Researcher: The binder covers one helix of its target, a beta-lactamase hydrolase-like protein from Neisseriaceae, along with nearby loop and strand residues.

The target sequence is: MAIEKIADYLYVSNQLDERWAKRVAMYDIKTVICNRPDGEEPNQPSFETVKGWLNAAGIEHVIYMPVVMDSIDDAALQEFQETVAKSPAPILAYCRSGTRSAMMWALAQTKRGVEVNSLIKAAELANIDLEPHRARLEAAYKKRG

The starting design, a 63-residue minibinder, is: SFKEIVKGSYEEAQAILIELAKVLPDDDAEKNKAADLFLSYKDTGNPDYLFESLKLAIKIANQ

What does that surface offer?

Modeller: The target helix presents hydrophobic W20, A25, M26 and Y27 among positively charged R19, K22 and R23. Acidic D28 follows in a loop, and E4 lies on a strand. All structures and outcomes here come from computation, not measurement. Each step is compared with the best design so far, and only improvements carry forward.

Researcher: Does D to L at binder position 26 gain or lose affinity?

Modeller: It loses predicted affinity. The binder's loop residue D26 hydrogen-bonds to target W20 and rests against it. Leucine's side chain cannot make that bond, which may be why the variant has no reliable placement on the target.

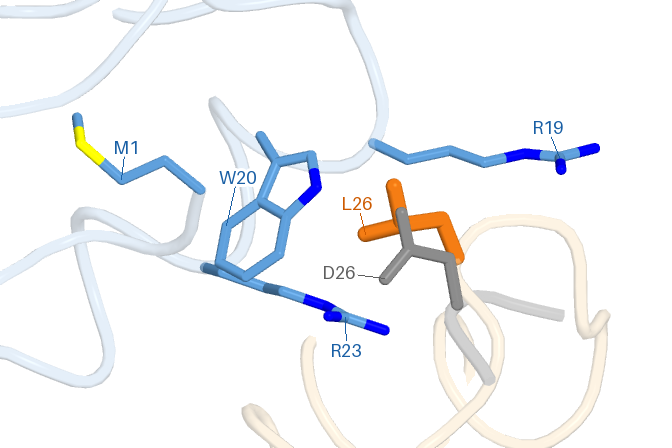
D to L at position 26 near target R19, W20 and R23, with the old side chain gray, the new one orange and target residues blue. Throughout, dashed lines are the polar contacts of just the one model drawn; a bond that most other predictions lack is treated as absent in the text.

Researcher: Should L to R at position 39 go into affinity maturation?

Modeller: No; it is predicted to undermine binding. L39, on the binder's second helix, lies against target K22, A25 and M26. With arginine the pose is uncertain, plausibly because a positive charge suits neither that nonpolar patch nor the lysine.

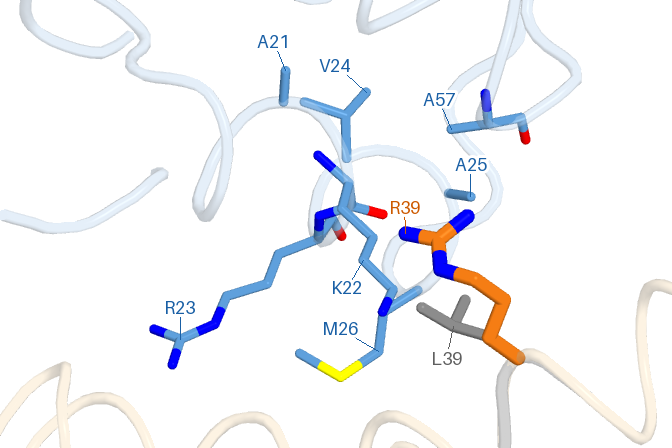
L to R at position 39, overlaid on the earlier pose, near target K22, A25 and M26.

Researcher: Is binding lower or higher after K to E at position 42?

Modeller: Lower, in the prediction. The binder's K42, on the second helix, forms a salt bridge with target D28. Glutamate probably turns attraction into repulsion, and no dependable complex emerges.

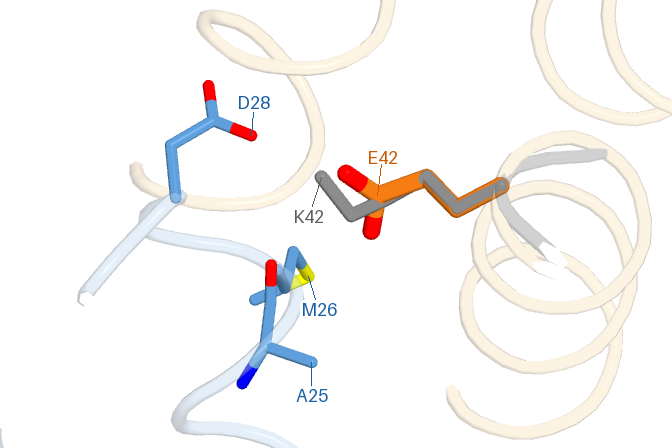
K to E at position 42, overlaid on the earlier pose, near target A25, M26 and D28.

Researcher: True or false: D to Y at position 26 with L to M at position 39 would favor binding.

Modeller: False; the pair is expected to disfavor it. It replaces both the aspartate bonded to target W20 and the leucine against target K22, A25 and M26. The resulting placement is unreliable, and neither substitution can be blamed alone.

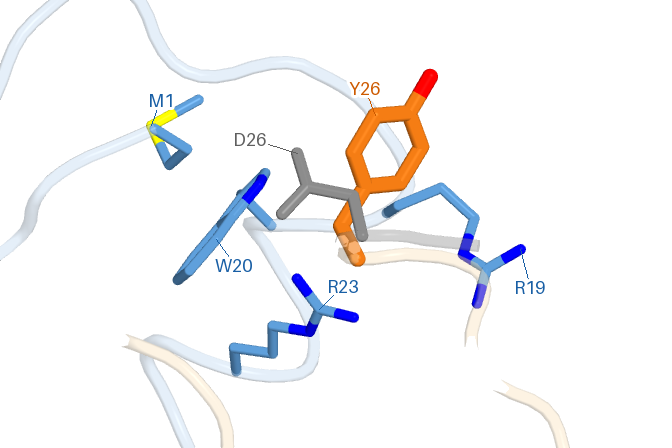
D to Y at position 26, near target R19, W20 and R23.

Researcher: How does the variant with F to R at position 38 bind?

Modeller: More weakly than the best design so far, as modelled. F38, on the binder's second helix, presses against target M26. Aromatic rings suit methionine, and a charged replacement likely gives up that fit, though arginine's own contacts are uncertain.

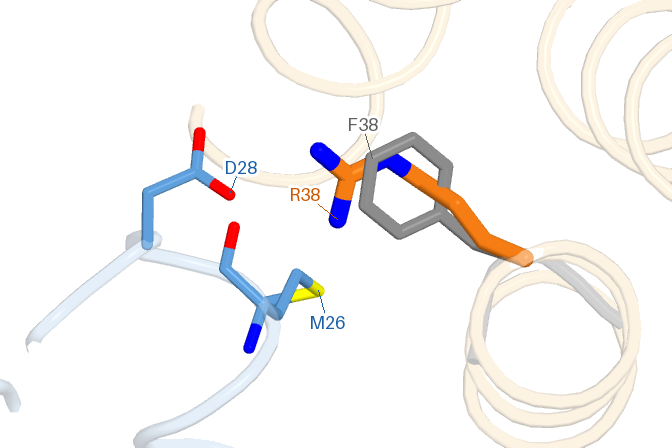
F to R at position 38, overlaid on the earlier pose, near target M26 and D28.

Researcher: Tell me whether D to Q at position 36 gains or loses affinity.

Modeller: It loses computed affinity. D36, also on the binder's second helix, makes a salt bridge with target K22. Neutral glutamine yields no trustworthy pose, suggesting that the charge matters. The starting design remains the best so far.

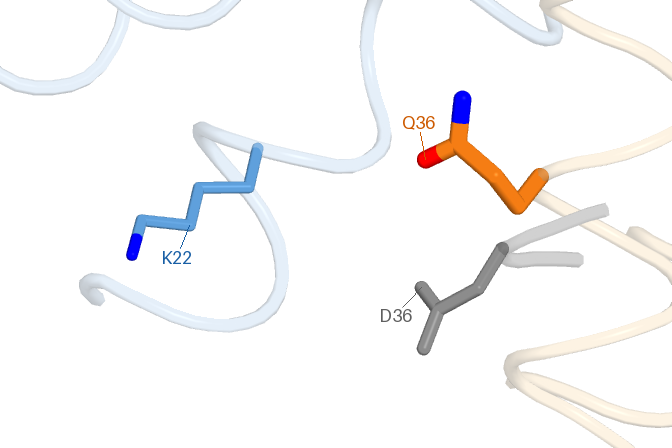
D to Q at position 36, near target K22.

Researcher: Should A to V at position 21 be adopted?

Modeller: Yes; it is predicted to boost binding greatly, and it carries forward. On the binder's first helix, A21 only grazes target W20, whereas valine nestles against target W20, R23 and M26. Its extra methyl groups probably fill a gap. That apparently outweighs two losses: binder D26 stops packing against target W20, and binder N32 loses its hydrogen bond to target R19.

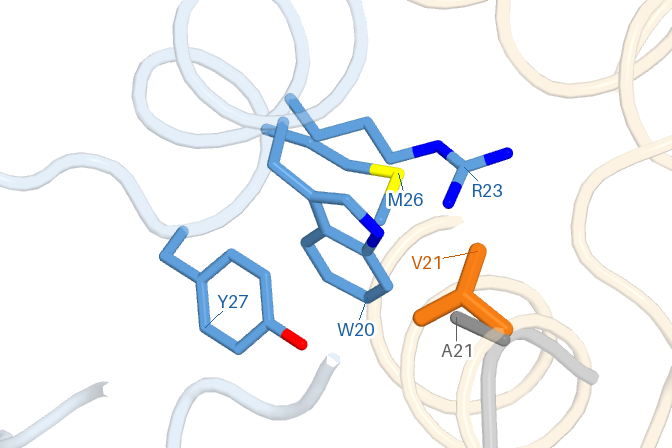
A to V at position 21, near target W20, R23, M26 and Y27.

Researcher: Is binding lower or higher after Q to A at position 14?

Modeller: Far lower, by prediction. Q14, on the binder's first helix, hydrogen-bonds to target D28 and the backbone of target M26. Alanine's methyl group can do neither, which may explain why the binder finds no clear position.

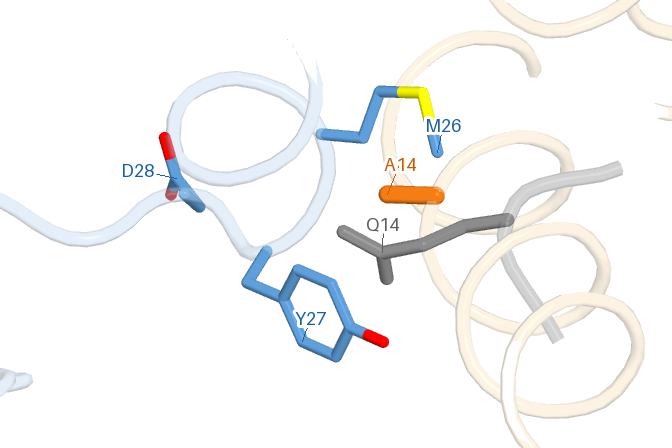
Q to A at position 14, near target M26, Y27 and D28.

Researcher: True or false: V to L at position 21 with A to K at position 29 would favor binding.

Modeller: False; predicted binding falls sharply, and the pose becomes doubtful. Leucine may overfill valine's space among target W20, R23 and M26. Binder A29, on the second helix, has no stable target contact, but its substitution could also contribute.

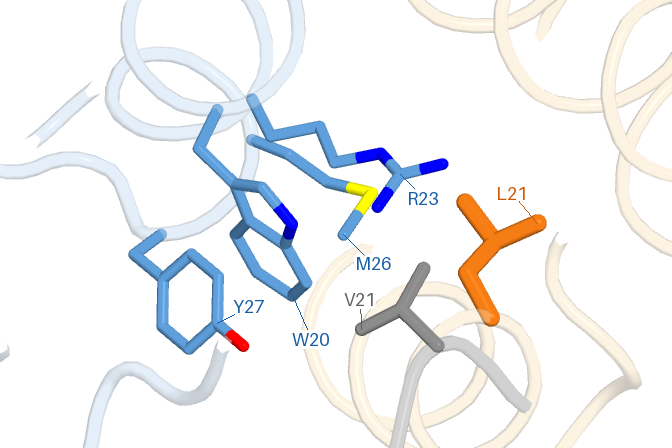
V to L at position 21, overlaid on the earlier pose, near target W20, R23, M26 and Y27.

Researcher: Describe binding with K to Y at position 42.

Modeller: It is modelled as much weaker. In the best design so far, binder K42 pairs with target D28 and also hydrogen-bonds to the backbone of target A25. Tyrosine, like glutamate, leaves the complex unresolved, so the positive amino group seems important.

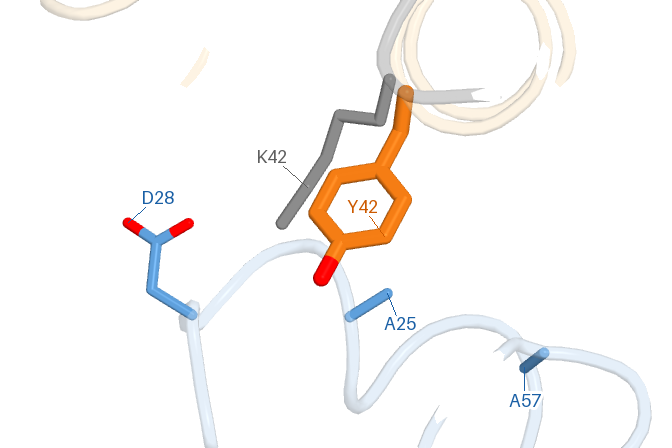
K to Y at position 42, near target A25, D28 and A57.

Researcher: Does Q to M at position 14 gain or lose affinity?

Modeller: It loses a great deal of predicted affinity, with no convincing placement. Methionine has roughly glutamine's reach but lacks the amide that bonds to target M26 and D28. Taken with alanine, this suggests that filling the space is not enough.

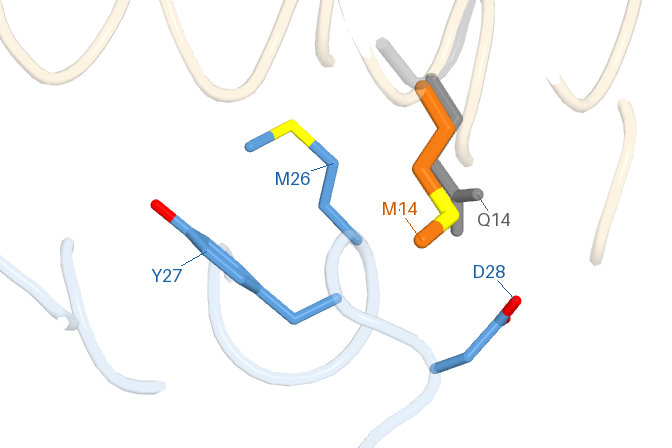
Q to M at position 14, near target M26, Y27 and D28.

Researcher: Should L to Y at position 39 go forward?

Modeller: No; it is expected to weaken binding. Tyrosine still meets target K22 and M26 but loses leucine's contact with A25. Elsewhere, binder I18 gains contact with target M26, while binder N32 loses its hydrogen bond to target R23. The larger ring may shift how the binder sits.

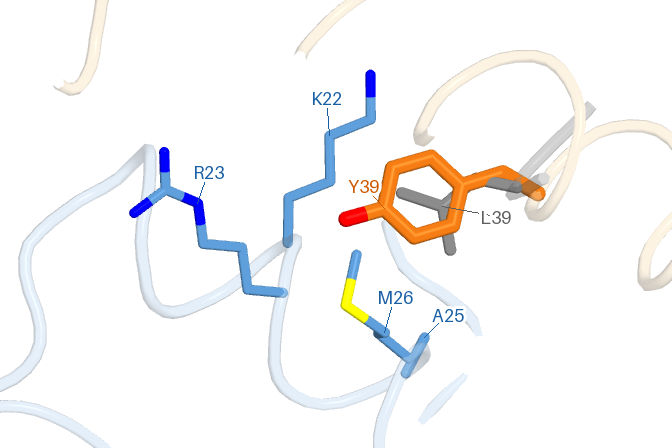
L to Y at position 39, near target K22, R23, A25 and M26.

Researcher: Is binding lower or higher after Y to L at position 10?

Modeller: Much lower, as computed. Y10, on the binder's first helix, both leans on target D28 and hydrogen-bonds to it. Leucine has neither ring nor hydroxyl, and with its pose uncertain, the two losses cannot be separated.

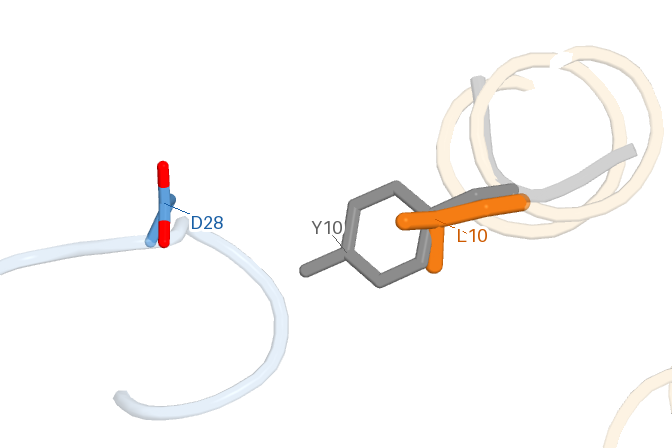
Y to L at position 10, near target D28.

Researcher: True or false: N to Q at position 32 would favor binding.

Modeller: False; it is predicted to disfavor binding strongly. N32, on the binder's second helix, hydrogen-bonds to target R23, which glutamine only brushes. The extra methylene probably misplaces the amide. A new salt bridge between binder D26 and target R19 does not compensate.

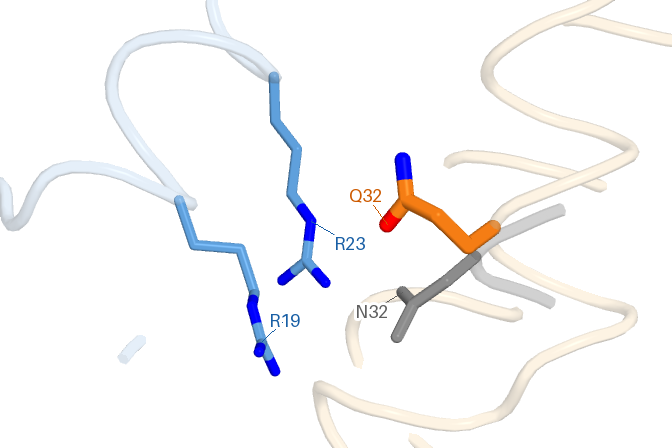
N to Q at position 32, near target R19 and R23.

Researcher: Describe binding with D to K at position 48 and K to A at position 55.

Modeller: It is predicted to be tighter than for the best design so far, so both substitutions stay. They sit on the binder's third helix, with no persistent target contact before or after. The contacts do not explain the gain, and neither substitution can take the credit alone.

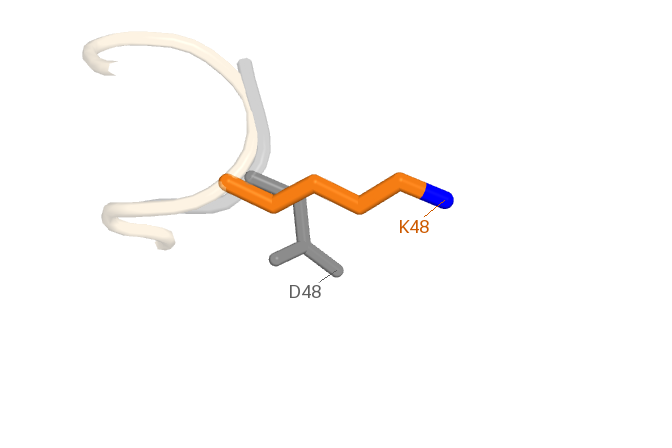
D to K at position 48, with no target residue close enough to be drawn.

Researcher: Does I to Q at position 18 gain or lose affinity?

Modeller: Its computed affinity drops steeply. I18, on the binder's first helix, rests against target Y27. Polar glutamine is probably a poorer partner for that ring, and no credible arrangement appears.

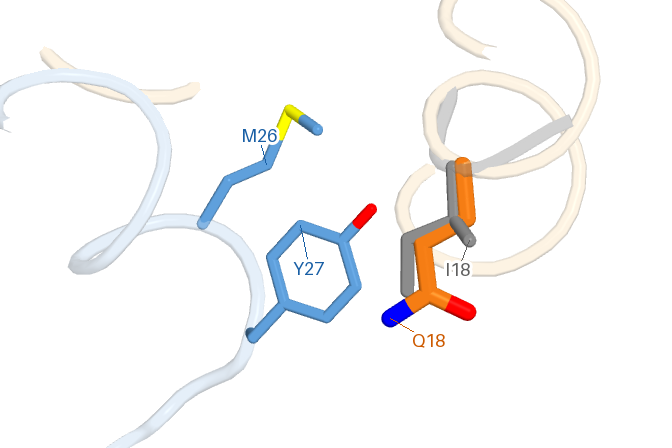
I to Q at position 18, overlaid on the earlier pose, near target M26 and Y27.

Researcher: Should Q to K at position 14 with L to F at position 39 be adopted?

Modeller: No; together they badly undermine predicted binding and leave the placement unclear. Lysine might pair with target D28 yet fail to reproduce glutamine's hydrogen bonds, while phenylalanine may fit target K22, A25 and M26 less well than leucine. Both ideas agree with earlier steps, but neither is isolated here.

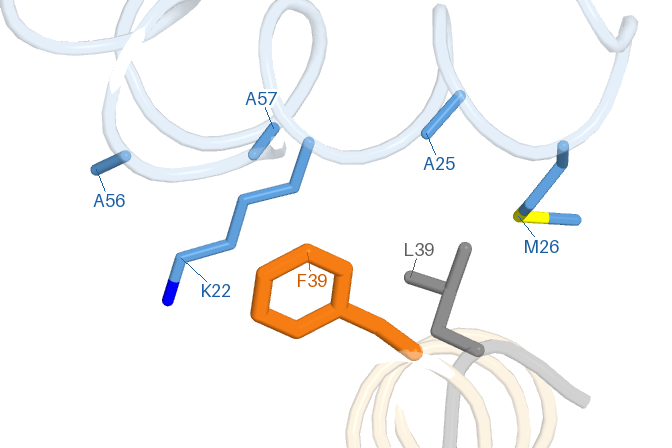
L to F at position 39, near target K22, A25 and M26.

Researcher: Is binding lower or higher after A to V at position 35?

Modeller: Higher, in the prediction, and the substitution is kept. On the binder's second helix, alanine scarcely reaches target M26, whereas valine sits against it. As at position 21, a slightly larger nonpolar side chain appears to close a gap.

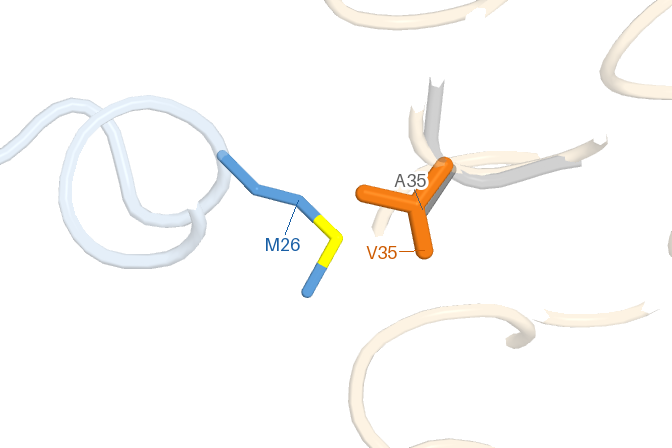
A to V at position 35, near target M26.

Researcher: Which design is best overall?

Modeller: The one combining A to V at positions 21 and 35, D to K at position 48 and K to A at position 55. It has a confidently modelled interface and is predicted to bind far better than the start.

Its sequence is: SFKEIVKGSYEEAQAILIELVKVLPDDDAEKNKAVDLFLSYKDTGNPKYLFESLALAIKIANQ

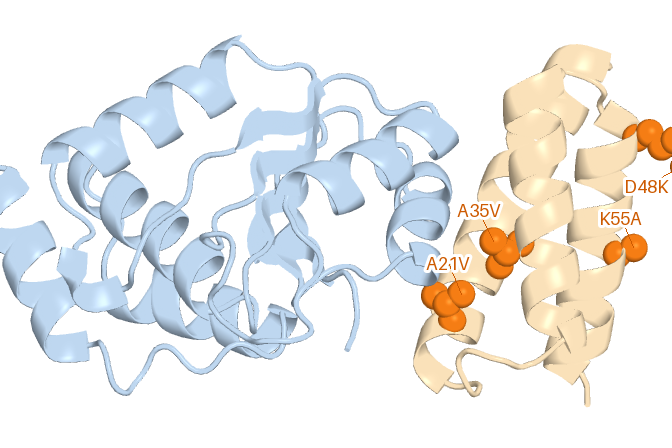
The final complex, with the target pale blue, the binder pale orange and side chains that differ from the start as orange spheres.

Researcher: What does this target want from a binder?

Modeller: The predictions favor a snug hydrophobic cluster around target M26, formed by binder L17, V21, V35, F38 and L39, with binder I18 against target Y27. Valine does better than alanine at positions 21 and 35, where alanine falls just short of the surface.

Around that cluster, they favor specific polar partners. Target D28 takes a tyrosine at binder position 10, a glutamine at 14 and a lysine at 42, the last two also bonding to the target backbone. Binder D36 pairs with target K22, and the short amide of binder N32 suits target R23. In the final complex, binder D26 engages target R19, W20 and R23. Binder K22 forms a salt bridge with target E4, though no step probes it or binder L17.

The predictions argue against putting polar or charged side chains at binder positions 18, 38 and 39, enlarging position 39 to a ring, lengthening the amide at 32, or giving up the hydrogen bonds and charge pairs at 10, 14, 26, 36 and 42.